User: Which surface of this anti-sigma factor antagonist does the minibinder cover?

Target: MSQGPRRLLRLETVDGVTVVSFVDTKIVTEEQIQEVGEQLYSLVEDEGHKSLLLNFGNVQYLSSAALGKLINLKKKVAAVKGKLKLCCIHPDLLEVFRITRLDQVFEIYPEEQTALDKF

Starting binder: NSLEEVAEYIADEIYEALKDYEFDDEELEKIMEYLKNDLIIYAEQFKNDDEEAIEAAISAVKEFVDYLIEIVKEDEEEEEQ

In silico complex, binder last:
């Protein structure tokens, strides 16, 4: 597909795990949020990835709507009996996960390799 | 009625929805501050105090609040075991 939307994710495969990084440092606009959600869902629904590690090292802020997309991603990964882990979340953003209790919903690791070791 | 006044009004509604769950006062204050700022940022993308844009922002925030309530309800049920 050569059509319009810009690529918002970077992908790498490490030992059978799809490692996803984000191009933008802030995911806040409605366009970004919809596009990121669609690209993430396609990895599972269209491309068949079942082991996903999301690396947030470049991300400084996520809106509540973007967090909702991650929650839905978790449900989609669970539906195919896959694995979803997060890593490299900056302290300010990790506090958002803590106050919204999403740190209890997601498996979050401080570093990428630590998360990879647990797949 | 500025966008900030709408955000404060919605923040009060969110507080009423969450106050009966097991958030301590500091947690709740931080959640309210995050969601209020998020609503303002989201709505500003549409500009000009467009009522439809404000409603879309409110709906997005309320969906997230519903999820928070669901998570907290599950935690409370587990702790009662």
């Amino acid at each position: 597909m050569s059509q319009g939307p810009r690529r918002l994710l970077r992908l790498e495969t490490v030992d059978g795990v799809t490692v996803v990084s984000f191009v933008d440092t802030k995911i806040v606009t409605e366009e970004q949020i919809q596009e990121v959600g669609e690209q993430l869902y396609s990895l599972v629904e269209d491309e068949g990835h079942k082991s996903l590690l999301l690396n947030f090292g470049n991300v400084q802020y996520l809106s509540s709507a973007a967090l909702g997309k991650l929650i839905n991603l978790k449900k989609k990964v669970a539906a195919v009996k896959g694995k979803l882990k997060l890593c490299c979340i900056h302290p300010d953003l990790l506090e958002v996960f803590r106050i919204t209790r999403l740190d209890q919903v997601f498996e979050i690791y401080p570093e990428e390799q630590t998360a990879l070791d647990k797949f | 009625n500025s966008l900030e006044e709408v955000a404060e009004y919605i923040a009060d509604e969110i507080y009423e929805a969450l106050k009966d769950y097991e958030f301590d006062d500091e947690e709740l204050e931080k959640i309210m501050e995050y969601l209020k700022n998020d609503l303002i940022i989201y709505a500003e993308q549409f500009k000009n105090d467009d009522e439809e844009a404000i409603e879309a922002a409110i709906s997005a925030v309320k969906e997230f609040v519903d999820y928070l309530i669901e998570i907290v309800k599950e935690d409370e049920e587990e702790e009662e075991q």

Reply: The binder's second and third helices lie across a hydrophobic patch that includes the target's Leu67, Val96, Ile99 and Leu102, bordered by Tyr61, Ser64, Glu30 and Arg101. Every structure and outcome here is computed, with nothing measured. Each round mutates the incumbent, the best binder so far.

User: Is binding impaired by Phe23Pro+Tyr42Arg+Phe64Lys+Tyr67Thr?

Reply: Yes, severely, the prediction says, and no reliable complex emerges. Four aromatic contacts are replaced at once. Lysine is a plausible culprit, since it puts a charge where binder Phe64 meets the target's Leu67 and Leu102.

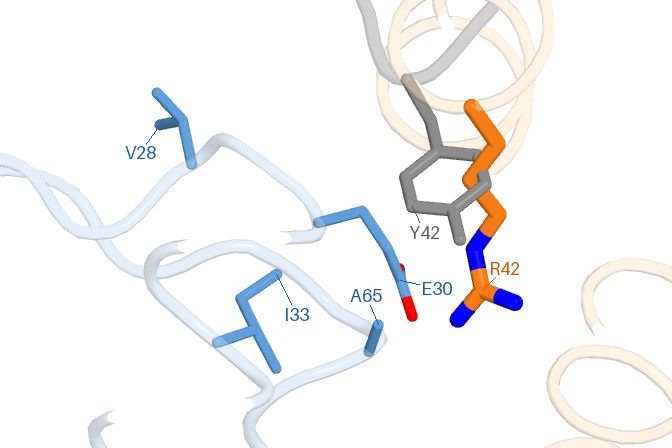
Tyr42Arg near target Glu30 and Ile33, with the old side chain gray, the new orange and target residues blue. These views use one predicted model apiece and draw its polar contacts as dashes; the description keeps to bonds found in a majority of the models.

User: Would Phe23Tyr+Ala57Ile+Ala60Glu+Tyr67Met make a stronger or weaker candidate?

Reply: Stronger, by prediction, and it becomes the incumbent. Flexible Met67 keeps the target's Ile71 and trades Leu102 for Gly68, perhaps fitting more snugly. Binder Tyr23 still leans on target Arg101, and Ile57 makes no lasting contact. Glu60 reaches target Ala65, though near the like-charged Glu30. No single mutation can take the credit.

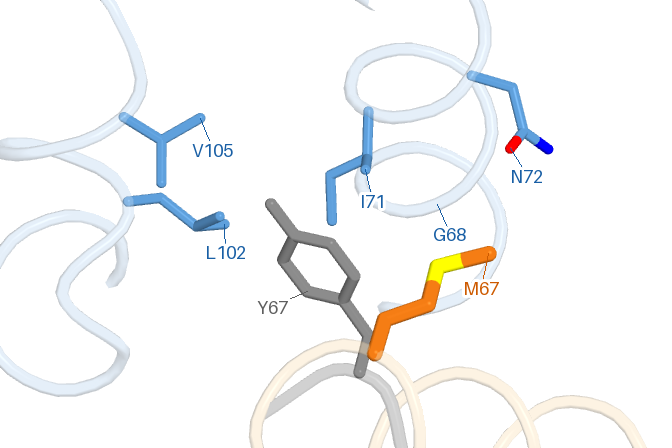
Tyr67Met beside target Gly68, Ile71 and Leu102.

User: How should Lys30Gln+Tyr34Arg rank against the incumbent?

Reply: Far below it, with no dependable pose predicted. Glutamine cannot keep binder Lys30's salt bridge to target Glu95, and arginine probably suits the target's greasy Leu67 and Val96 poorly compared with a ring.

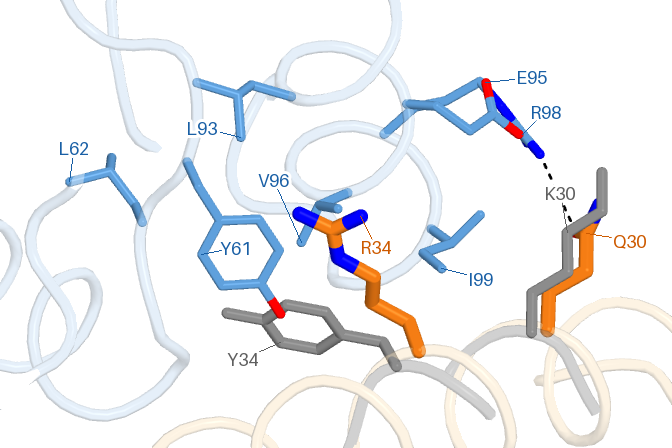
Tyr34Arg+Lys30Gln near target Tyr61, Glu95 and Val96.

User: With Tyr23Glu+Tyr34Leu+Glu60Trp+Ile71Trp, would binding suffer?

Reply: Yes, heavily, in the model, which cannot place the binder with confidence. The rings against the target's Arg101 and Tyr61 disappear, and two bulky tryptophans arrive, one at the contact with target Val105. Lost packing or crowding could be responsible.

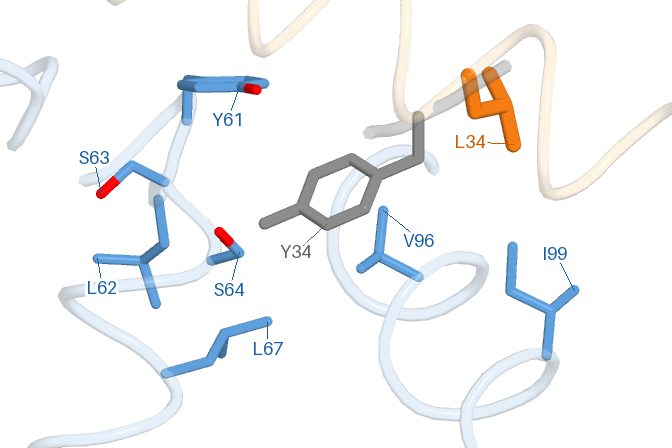
Tyr34Leu, overlaid on the earlier pose, near target Tyr61, Leu67 and Val96.

User: Is Leu35Met+Asp38Glu+Glu60Ser+Glu70Gln predicted to be an improvement?

Reply: No, a step backward. Binder Glu38 keeps its hydrogen bonds to target Tyr61 and Ser64, and Met35 and Ser60 also engage Ser64. However, binder Tyr34 loses target Leu67 and its bond to the Ser63 backbone, so the longer side chains may nudge the helix out of position.

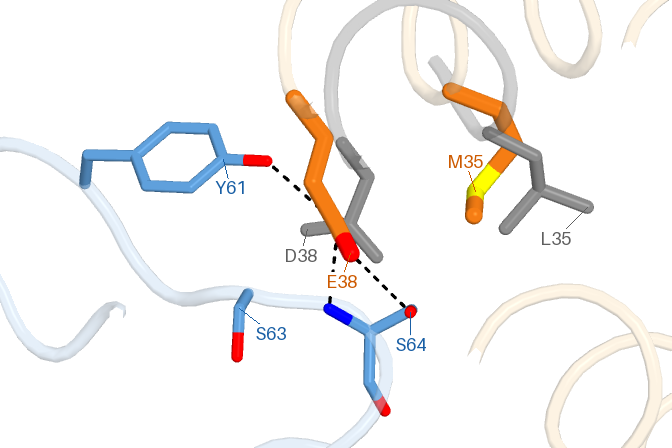
Asp38Glu+Leu35Met beside target Tyr61, Ser63 and Ser64.

User: Good or bad for binding: Tyr34Phe+Tyr42Arg?

Reply: Very good, as predicted, and this is the new incumbent. Binder Phe34 gives up the hydroxyl's bonds to the target backbone but retains Tyr61, Ser64, Leu67 and Val96, suggesting the ring is what matters. Arg42 turns simple packing against target Glu30 into a salt bridge and hydrogen-bonds to Ser64. The first round's failure therefore need not be arginine's fault.

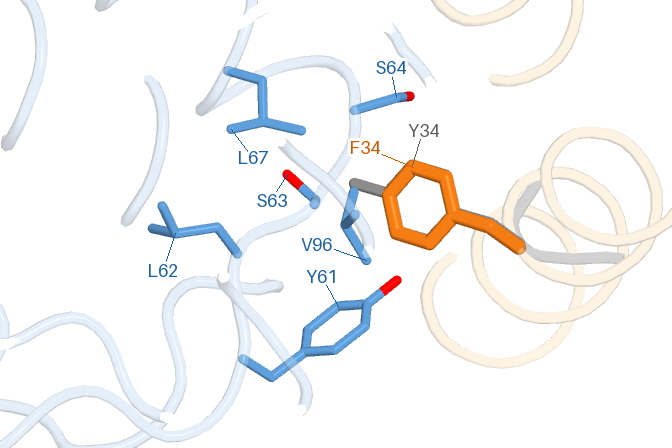
Tyr34Phe among target Tyr61, Ser64, Leu67 and Val96.

User: Does Glu22Tyr+Tyr23Asn+Asp38Ser+Arg42Trp impair binding?

Reply: Yes, the predicted loss is large. Binder Ser38 seems too short for aspartate's hydrogen bonds to target Tyr61 and Ser64. Trp42 rests on the target's Ile33 and Ala65 but cannot pair with Glu30. In the binder's loop, position 22 loses its backbone bond to target Arg101.

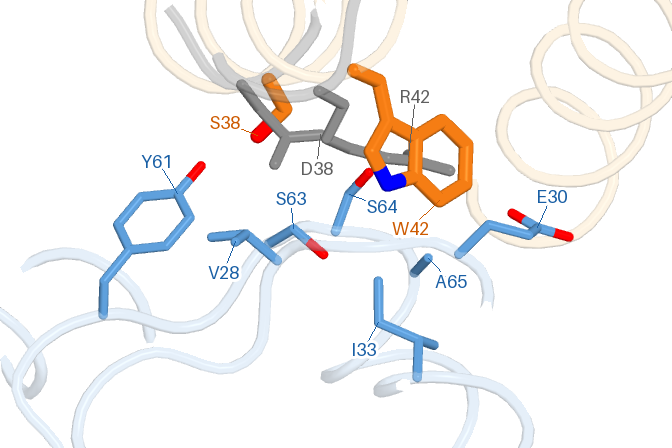
Arg42Trp+Asp38Ser near target Glu30, Ile33, Tyr61 and Ser64.

User: Is Glu22Gly+Asp75Arg a stronger or weaker candidate?

Reply: Stronger, the model suggests, so it takes over as incumbent. Binder position 75 exchanges a salt bridge with target Arg101 for a hydrogen bond to the Gln104 backbone. Gly22 still bonds to Arg101 through its own backbone. Binder Tyr23 and Ile31 now reach target Thr100, possibly because glycine lets the loop settle closer.

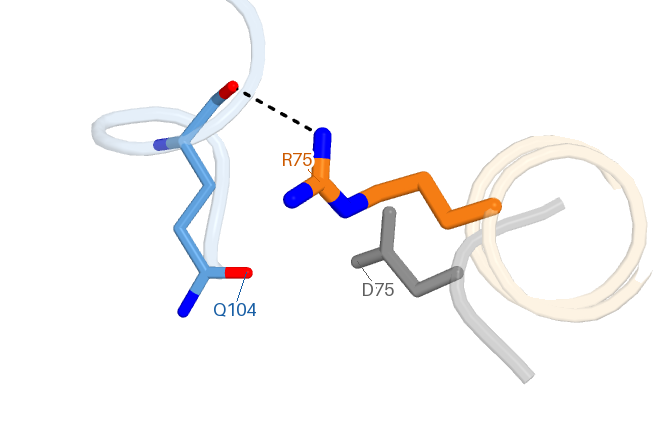
Asp75Arg beside target Gln104, with the old binder overlaid on the new pose.

User: Where does Arg42Val+Leu68Phe rank against the incumbent?

Reply: Far below it in predicted binding. Short, neutral Val42 loses the salt bridge to target Glu30 and only grazes Val28. Binder Phe68 keeps target Thr100 but loses Leu102, so extra bulk brings no extra packing.

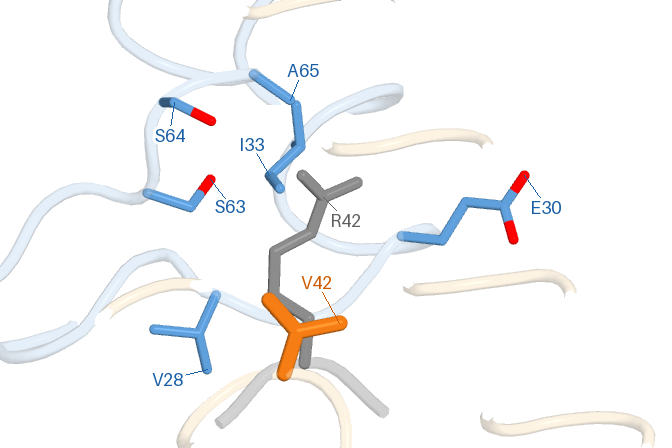
Arg42Val near target Val28, Glu30 and Ser63.

User: Would binding suffer under Asp24Gln+Glu27Trp+Phe34Asn?

Reply: Yes, badly: no trustworthy complex is predicted. Tryptophan removes binder Glu27's salt bridge with target Arg101, while small, polar asparagine is unlikely to replace a ring against the target's Tyr61, Leu67 and Val96.

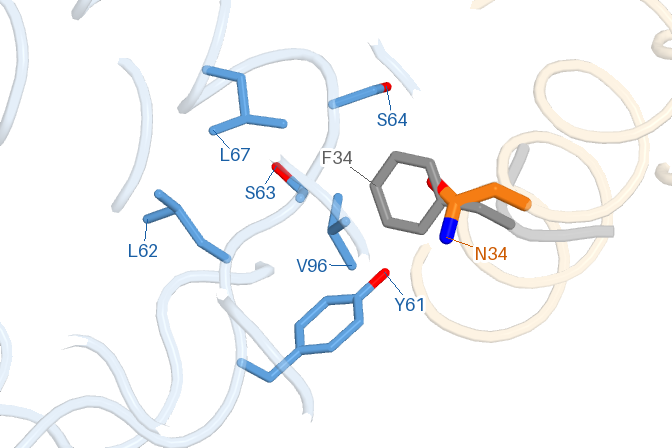
Phe34Asn near target Tyr61, Leu67 and Val96.

User: Does Gly22Ala+Leu35Met+Ile41Glu improve on the incumbent?

Reply: No, it is a large predicted setback. Binder Glu41 gains a salt bridge to target Lys26 but loses isoleucine's packing on Tyr61, and Met35 again presses on target Ser64. Ala22 keeps its backbone bond, yet binder Ile31 and Tyr23 loosen their hold on target Thr100. The new charge pair apparently cannot compensate.

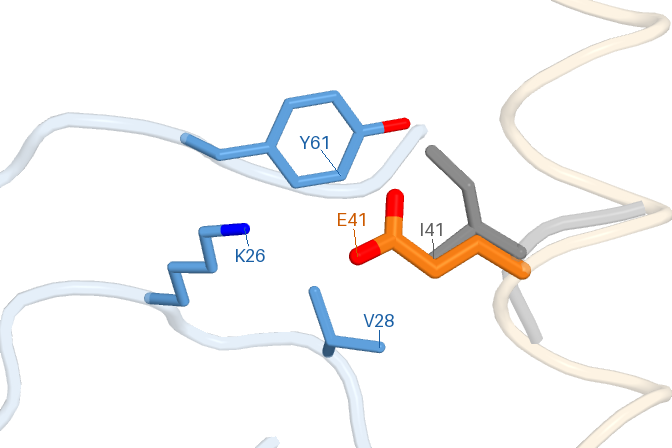
Ile41Glu near target Lys26, Val28 and Tyr61.

User: Is Tyr23Asn+Arg42Trp+Phe64Ile+Met67Gln good or bad for binding?

Reply: Very bad, by prediction, with no convincing pose. It removes the binder's charge partner for target Glu30 and shrinks or makes polar the side chains covering target Thr100, Leu102 and Ile71. The blame cannot be divided.

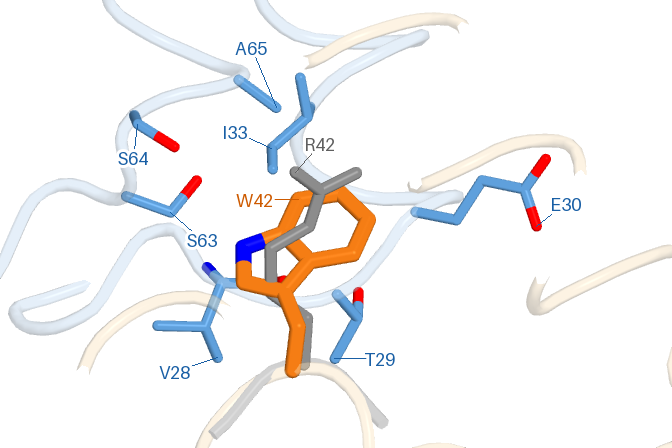
Arg42Trp near target Glu30, Ile33 and Ala65.

User: Is binding impaired by Lys30Tyr+Arg42Leu+Gln45Pro?

Reply: Yes, it is modelled as weaker. Binder Tyr30 packs against the target's Glu95, Val96 and Ile99, but the salt bridges to Glu95 and Glu30 both vanish, with Leu42 only brushing the surface. Pro45 loses target Thr29 and may also distort the binder's second helix.

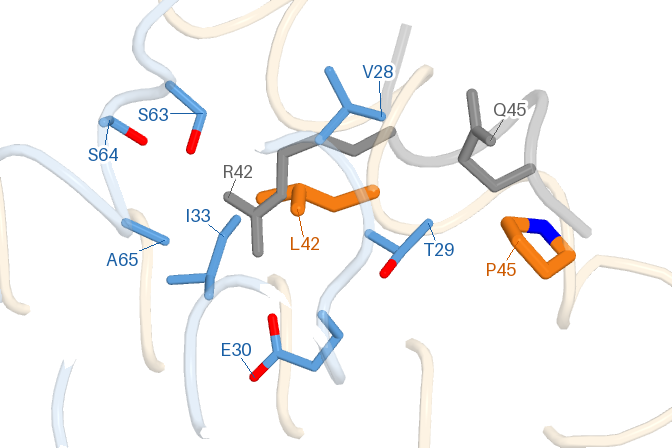
Arg42Leu+Gln45Pro near target Val28, Thr29 and Glu30.

User: Would Glu60Ala+Phe64Val be stronger or weaker?

Reply: Much weaker, the prediction indicates. Alanine removes a like charge near target Glu30, which should help. But binder Val64 reaches only target Ser64, abandoning Leu67, Thr100 and Leu102, and that uncovered patch probably outweighs any relief.

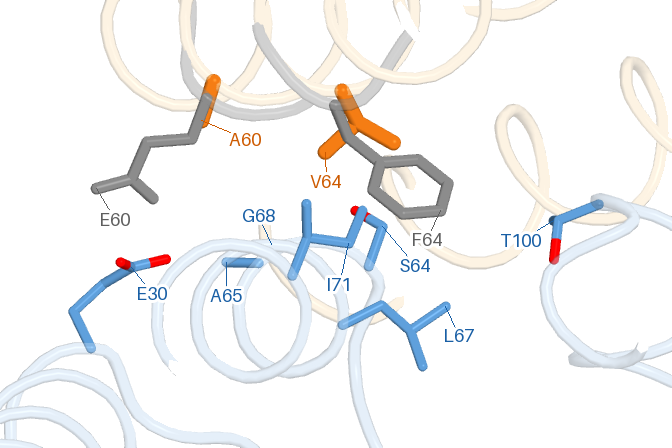
Phe64Val+Glu60Ala near target Glu30, Ser64, Leu67 and Thr100.

User: How does Tyr21Asn+Arg42Tyr rank against the incumbent?

Reply: Far below it, as computed. Binder Tyr21 only skims target Arg101, whereas restoring Tyr42 removes the salt bridge to target Glu30 and leaves no stable contact there. That points toward arginine's importance, although an effect of Asn21 on the loop remains possible.

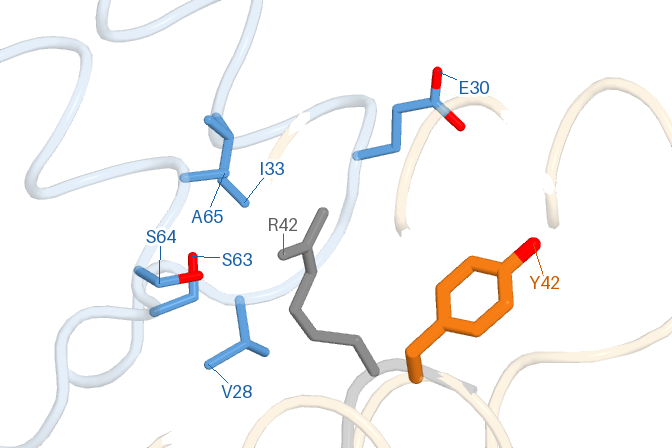
Arg42Tyr near target Glu30, Ile33 and Ser63.

User: If Gln45Val+Phe46Glu+Ala56His were made, would binding suffer?

Reply: No, it is predicted to improve, and the variant becomes the incumbent. Binder Val45 adds target Val28 to the Thr29 contact. Two previously idle positions now hydrogen-bond to target Glu30, Glu46 to its backbone and His56 to its side chain. Binder Arg42 also gains the target's Ile33 and Val28 backbone. Together they seem to secure this edge.

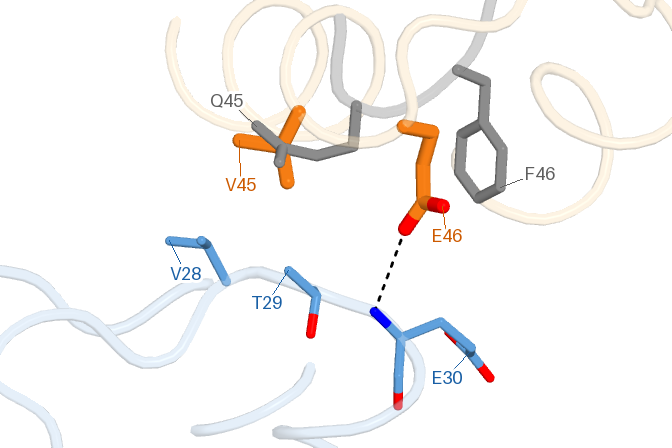
Gln45Val+Phe46Glu beside target Val28, Thr29 and Glu30.

User: Is Glu26Asp+Lys30Arg+Val45Ser+Phe64Trp an improvement?

Reply: No, a predicted step backward. Binder Arg30 preserves the salt bridge to target Glu95, but Ser45 scarcely reaches target Val28 and Thr29. Trp64 bonds to the target's Ser64 backbone while losing Ile71 and Leu102, suggesting that the larger ring fits less well.

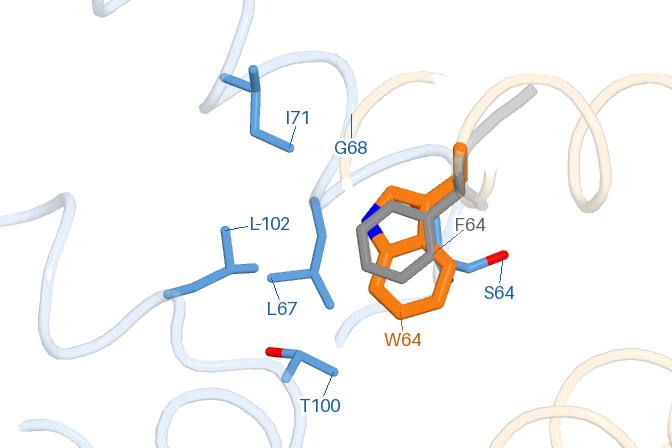
Phe64Trp among target Ser64, Leu67, Ile71 and Leu102.

User: Which design comes out best, and what does this target want?

Reply: The incumbent that gained Gln45Val+Phe46Glu+Ala56His, with a confidently modelled interface and far better predicted binding than the start.

Final binder: NSLEEVAEYIADEIYEALKDYGYDDEELEKIMEFLKNDLIIRAEVEKNDDEEAIEHIISEVKEFVDMLIEIVKEREEEEEQ

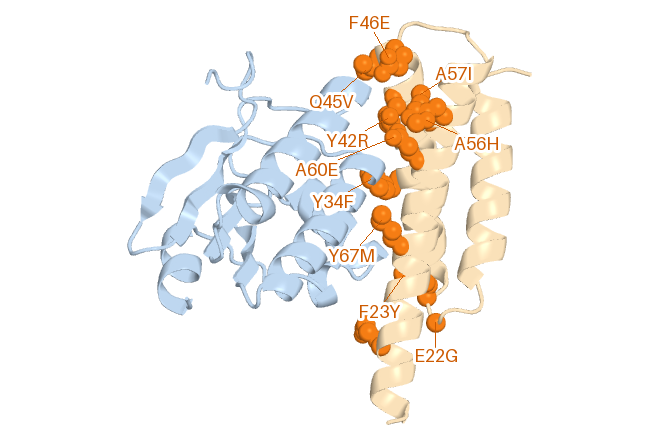
The final complex, target pale blue and binder pale orange, with side chains changed from the start as orange spheres.

The predictions favor phenylalanines at binder positions 34 and 64 over the target's patch around Leu67, supported by hydrophobic Ile31, Ile41, Met67 and Leu68. Around that core they favor binder Asp38 bonding to target Tyr61 and Ser64, Arg42 pairing with Glu30, a positive residue at 30 facing Glu95, and Glu27 facing Arg101. At the edges, they favor binder Gly22 and Tyr23 by target Thr100 and Arg101, and Val45, Glu46 and His56 along the target's Val28 to Glu30.

They disfavor designs that lose the ring at binder position 34, replace Phe64, neutralize Arg42 or put proline in the second helix. Because the mutations come in groups, each single-position preference remains an inference.